The target is a DUF3168 domain-containing protein.

Target sequence: MSIRESIANNLVDTLQAVITPVNIKYVTREPFDFAKLSSAQFPAILVRSAGEDREDSSIGGSITQRMATINYDLICYVKGSVIDTARNNIIAAIEDGLDVDRSRGGFALDTQITQVEIDEGSIDPVGGVIITVRVLYQYNRGAT

Starting binder sequence: SAEELRRRARELLRRADEALEEIERRGRSAPILRRYYELAHDEQPELPGDDKADRIFAEFLAAFEAFLDRQEAQ

The predicted pose of the binder on its target:
């Protein structure tokens, strides 16, 4: 299993376990139509790889190590009587959940939220937010 | 078939271009629609043509179309 696959699985498992301030009910890496979800499946999160930057991290050595920064989009769908509160709650839940173990179960060096984007009603009455997560990891050339 | 999925993706991208232009004209932000656009654009050239990958991409395109349908109805 590649390091990238292990990181992605860790993201899904970590988010699925979050229960405060809101219980994240459905987390997947496979696209879904949010309109077909039952209300019991909200909040729902689609975890998507959003690109990766790699660079040679070896300096003066005979072994080539590479650093990689992989970006994930967490596409979040929420419901609530006050939709802006529902968005804030899922953002806090994700921040707290991911911060418990920034190493992604030992597969990464760090996890950071780098961007939060509010969807301005294009999917009313469902609220939308995209959270961009950057994961830094290190690998030997050809190992991932 | 993968060719049918690519043709469908291209039509949805055309519709999405129009929707994004209209949203931007109104001064609004639709990052989820933009992400669907990017996925449809970036993934169709690499579609491998096996049944599992085709099914996943087809479900994505169905979600994308449903999103566009709702956007266009606003």
């Amino acid at each position: 299993m590649s390091i990238r696959e292990s990181i992605a699985n860790n993201l899904v498992d970590t988010l699925q376990a979050v229960i405060t301030p809101v219980n994240i009910k459905y987390v997947t890496r496979e696209p879904f139509d949010f309109a077909k979800l039952s209300s019991a499946q909200f909040p729902a999160i689609l975890v998507r790889s959003a690109g990766e930057d790699r660079e040679d991290s070896s300096i003066g050595g005979s072994i080539t190590q590479r650093m990689a920064t992989i970006n994930y989009d967490l596409i979040c769908y929420v419901k609530g009587s006050v939709i802006d509160t529902a968005r804030n709650n899922i953002i806090a839940a994700i921040e707290d959940g991911l911060d418990v173990d920034r190493s992604r179960g030992g597969f990464a060096l760090d996890t950071q939220i780098t961007q939060v984007e509010i969807d301005e009603g294009s999917i009313d009455p469902v609220g939308g937010v995209i959270i961009t997560v950057r994961v830094l990891y290190q690998y030997n050339r050809g190992a991932t | 078939s993968a060719e049918e999925l690519r043709r469908r993706a291209r039509e949805l991208l055309r519709r999405a271009d129009e929707a994004l232009e209209e949203i931007e004209r109104r001064g609004r932000s639709a990052p989820i629609l933009r992400r669907y656009y990017e996925l449809a654009h970036d993934e169709q050239p690499e579609l491998p043509g096996d049944d599992k990958a085709d099914r996943i991409f087809a479900e994505f395109l169905a979600a994308f179309e449903a999103f566009l349908d709702r956007q266009e109805a606003q």

All structures and binding effects described here are model predictions, not experimental findings.

When the binder mutation P48V was modeled, the complex with the target was stabilized. Neither proline nor valine made steady target contact from this loop position, so any benefit was probably indirect. Elsewhere, binder R28 gained packing on target E120, and binder F67 on target Y77. This variant became the best design so far.

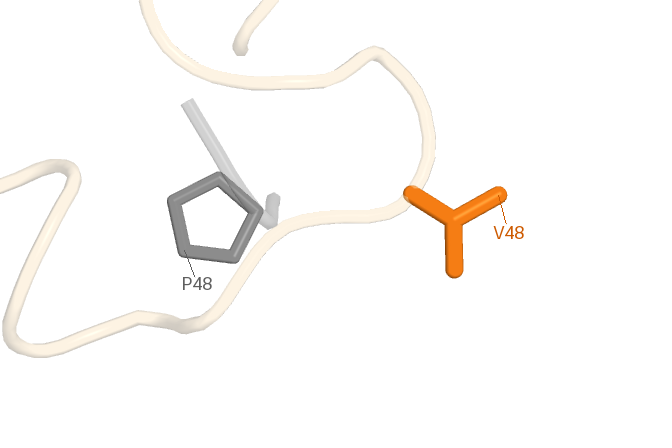
P48V, with the old binder overlaid on the new pose and no target residue near enough to draw; close-ups show old side chains in gray, new ones in orange and target residues in blue. Dashes in these pictures mark polar contacts in a single prediction; the text counts only contacts that most of the models share.

For I32N with F67Y, the model predicted severely impaired binding, with no reliable pose. Binder I32, in helix 2, had rested on target I75, D119, G128 and I130, and binder F67, in helix 3, on target F34, Y77 and I123. Both mutations brought polar groups into largely hydrophobic contacts, so either could have been responsible.

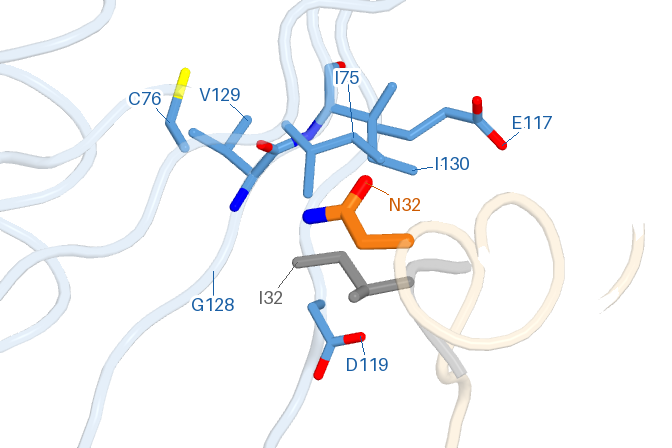
I32N overlaid on the earlier pose, near target I75, D119, G128 and I130.

Compared with the best design so far, the binder carrying A63E showed a predicted loss of affinity. The helix 3 alanine had only grazed target F32, D33 and F34. Glutamate packed on F32 and D33, perhaps unfavorably given the aspartate's like charge. Despite some new packing elsewhere, binder S29 and Y36 lost hydrogen bonds to target E120 and Y77, respectively.

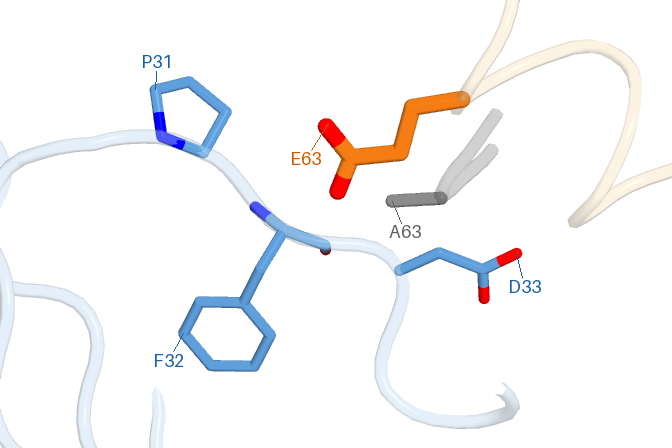
A63E beside target P31, F32 and D33.

When L39I and F67M were modeled together, the complex was greatly stabilized. Binder position 39, in helix 2, still packed on target R48, while methionine kept the contacts with target F34 and I123 but not Y77. Binder L33 and Q71 gained hydrogen bonds involving target S122 and G121, respectively. A flexible methionine may have let the helices settle closer, although neither mutation was tried alone. Both were carried forward.

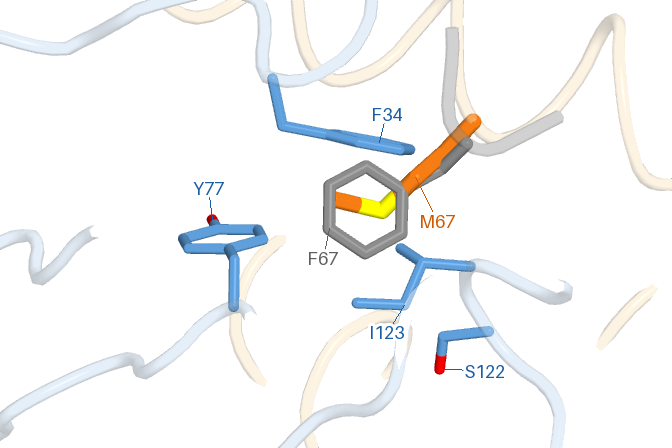
F67M among target F34, Y77, S122 and I123.

The model predicted improved binding for A30S, P31A and I39V together. Binder loop residue 30, previously in only glancing contact, now made a backbone hydrogen bond to target S122. At the start of helix 2, binder A31 gave up proline's packing on target E117 and I118 but formed a backbone hydrogen bond to D119, plausibly using the amide hydrogen that proline lacks. Binder V39 still packed on target R48. All three mutations were kept, their separate contributions unknown.

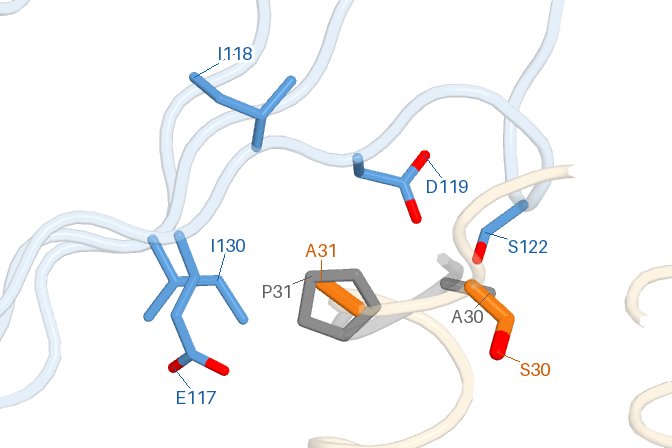
P31A and A30S near target E117, I118, D119 and S122.

Relative to the best design so far, the binder with R28E and Y36L showed a large predicted loss of affinity and could not be placed confidently. Binder loop residue R28 had hydrogen-bonded to the backbone of target E120 and formed a salt bridge with D124, an acid that glutamate would be expected to repel. At binder position 36, in helix 2, leucine could not reproduce tyrosine's hydrogen bond to target Y77.

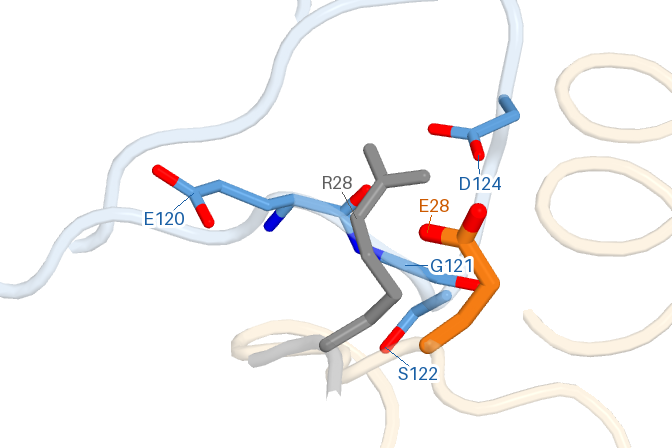
R28E overlaid on the earlier pose, near target E120 and D124.

Modeling L33V with M67D strongly destabilized the complex, leaving no dependable pose. Binder L33 had bonded to target S122 through its backbone, which valine could also do, though it suits helices less well. Binder M67 had by now been packing on target F34, Y77 and I123. Placing a charged aspartate against these hydrophobic side chains seemed the likelier problem.

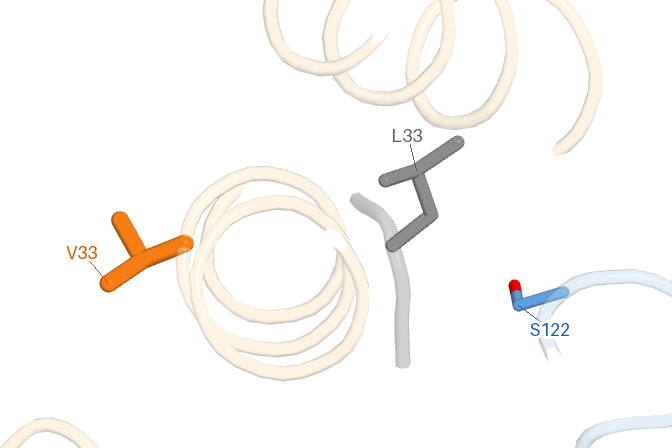
L33V overlaid on the earlier pose, beside target S122.

Model output for S30D with A66G indicated much weaker binding and an uncertain placement. Binder S30 had made a backbone hydrogen bond to target S122, and aspartate would add negative charge near an already acidic stretch of the target. Binder A66 had only brushed target D33, but glycine could have loosened helix 3.

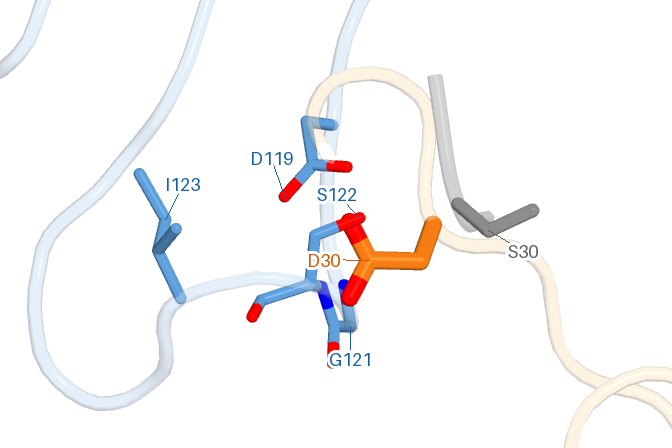
S30D overlaid on the earlier pose, near target D119, G121, S122 and I123.

Against the best design so far, the binder carrying R28Y and I32N showed a steep drop in predicted affinity, with no convincing pose. Tyrosine lacked the charge that had paired binder R28 with target D124. Asparagine was probably a poor substitute for binder I32 against target I75, I123 and I130, but again it was not tested alone.

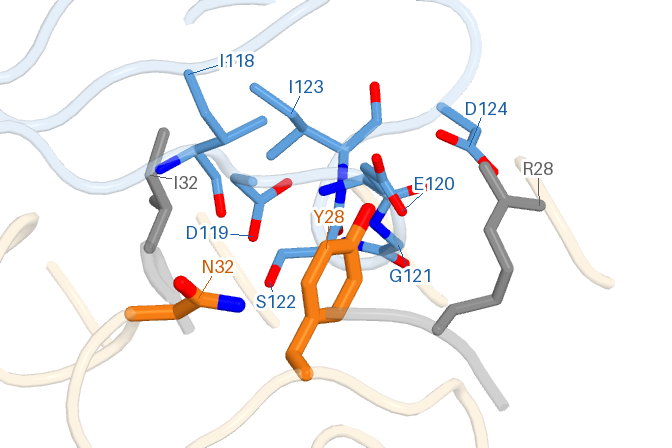
I32N and R28Y overlaid on the earlier pose, near target D119, E120, I123 and D124.

When R28A, R35A and E59R were modeled, the complex was severely destabilized and its arrangement was unresolved. The alanines removed the side chains that had formed salt bridges from binder R28 to target D124 and from binder R35, in helix 2, to target D73 and E117. E59R might have relieved repulsion between binder helix 3 and target E30, but any such benefit was hidden.

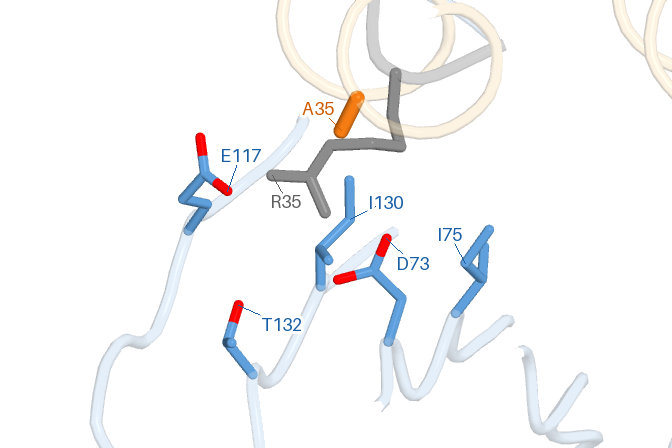
R35A overlaid on the earlier pose, near target D73, E117 and I130.

For R28H alone, the model predicted greatly impaired binding and offered no trustworthy pose. This variant isolated the importance of binder R28. Histidine is shorter than arginine and mostly neutral, so it probably could not sustain both the hydrogen bond to the target E120 backbone and the salt bridge with D124.

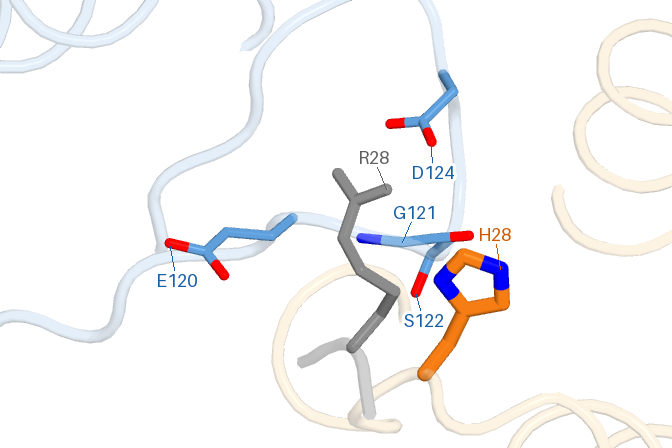
R28H overlaid on the earlier pose, near target E120 and D124.

Compared with the best design so far, the binder with A31L, Y36M and E43A showed a large loss of predicted affinity. Binder L31 kept its backbone bond to target D119 and added packing on E117 and I130. However, binder M36 lost tyrosine's contacts with target I75 and Y77, and binder A43, in helix 2, lost the salt bridge with target R48. The bridge from binder R28 to target D124 also disappeared. The added packing apparently could not offset these losses.

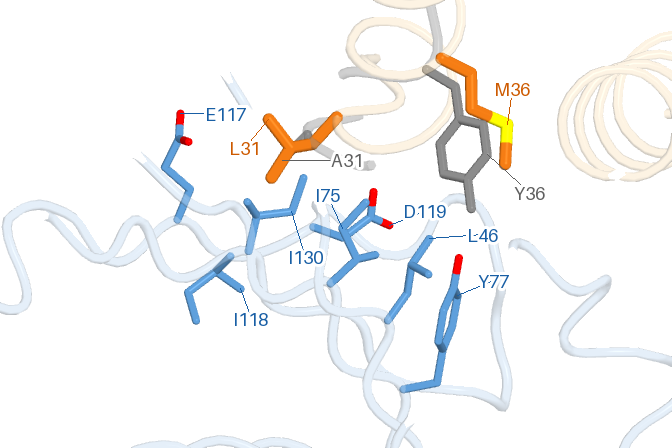
A31L and Y36M near target I75, Y77, E117, D119 and I130.

When R35K was modeled, the complex was essentially unaffected. Lysine kept the salt bridge with target D73 and the packing on I130, added packing on I75, and lost the bridge to E117. This suggested that a long, positive side chain reaching D73 was sufficient here. The best design so far retained arginine.

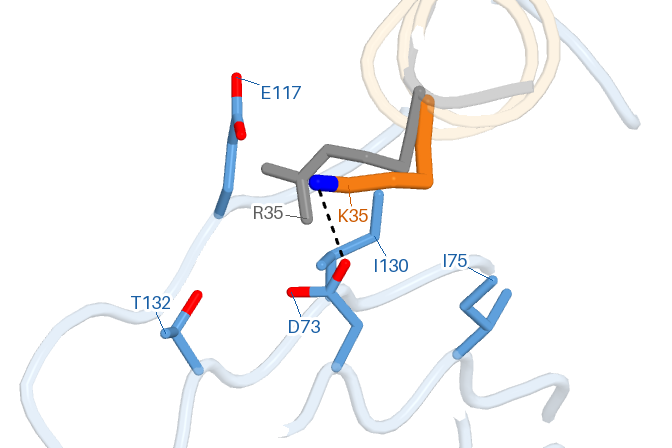
R35K among target D73, I75, E117 and I130.

The prediction for S29T with A31L was sharply impaired binding, without a credible pose. Binder loop residue S29 had fitted against target D119 and E120, hydrogen-bonding to the backbone of I118, E120 and G121. Threonine's extra methyl group may have crowded this fit. Leucine at binder position 31 had previously allowed a pose, though in a variant that also fared poorly, so it could have contributed.

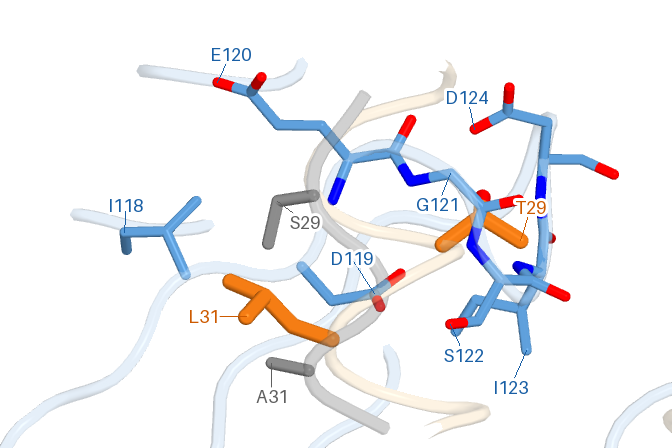
S29T and A31L overlaid on the earlier pose, near target I118, D119, E120 and G121.

Relative to the best design so far, the binder carrying R35Q and V39M showed much lower predicted affinity. Glutamine hydrogen-bonded to target D73 and packed on I75 and I130, but formed no salt bridge. Methionine still packed on target R48, while binder S30 lost its bond to target S122. Since lysine had been tolerated, losing the positive charge was a plausible cause, although the bulkier methionine could not be excluded.

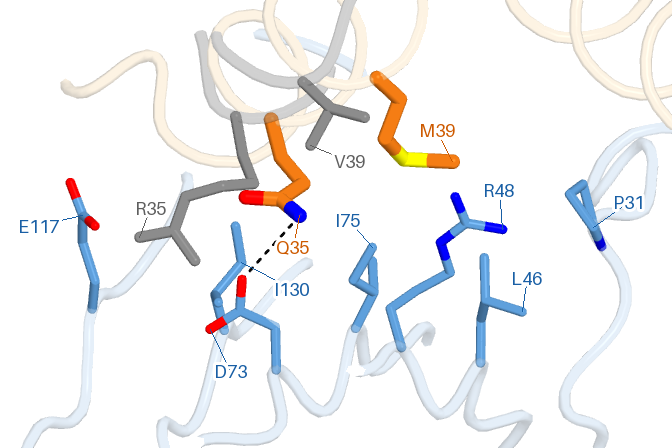
R35Q and V39M near target R48, D73, I75 and I130.

When Y36L and E43R were modeled, the complex was strongly destabilized, with no well-defined pose. Leucine removed the hydroxyl with which binder Y36 could bond to target Y77. Arginine at binder position 43 replaced a salt-bridge partner of target R48 with a like charge, presumably turning attraction into repulsion.

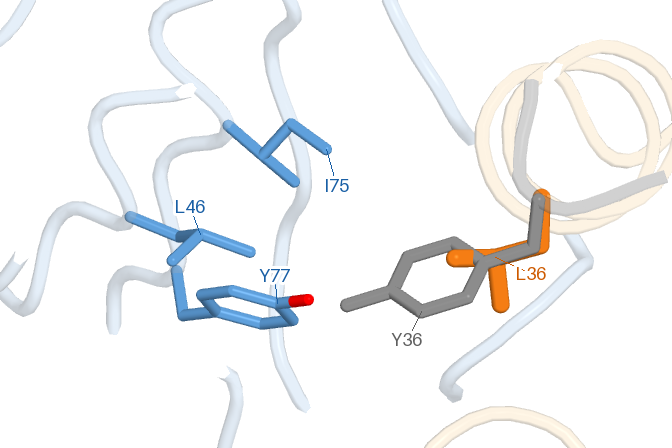
Y36L overlaid on the earlier pose, near target L46, I75 and Y77.

The best design overall carried A30S, P31A, L39V, P48V and F67M. It was predicted to bind far better than the starting binder, with a confidently modeled interface.

Final binder sequence: SAEELRRRARELLRRADEALEEIERRGRSSAILRRYYEVAHDEQPELVGDDKADRIFAEFLAAFEAMLDRQEAQ

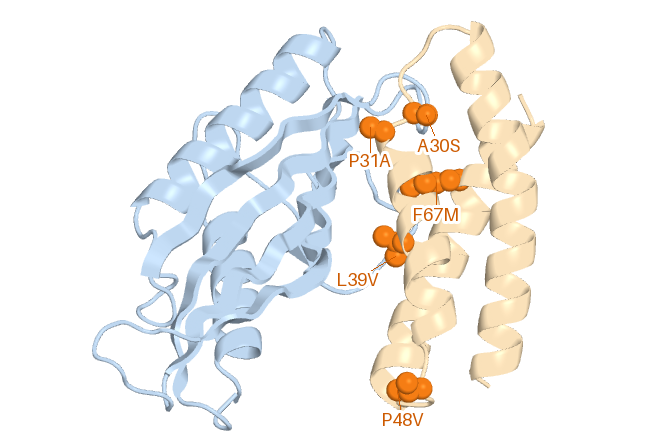
The final complex, with the target in pale blue, the binder in pale orange and side chains that differ from the start as orange spheres.

The predictions favored a binder that lay closely along target I118 to D124. Arginine at binder position 28, paired with target D124, was the clearest requirement. Small residues at binder positions 29 to 31 (serine, serine and alanine) accompanied a network of backbone hydrogen bonds to this stretch.

Hydrophobic packing was favored from binder I32 onto target I75, I123 and I130, and from binder M67 onto target F34, Y77 and I123. The predictions also favored arginine or lysine at binder position 35 facing target D73, tyrosine at 36 bonding to target Y77, and a compact hydrophobic residue at 39 with glutamate at 43, both against target R48.

They argued against replacing binder R28 or adding an acid at binder position 63. Less certainly, because the mutations came in combination, they disfavored polar residues at binder positions 32 and 67, extra bulk at 29 to 31, and removing the tyrosine at 36 or the charge pairs at 35 and 43.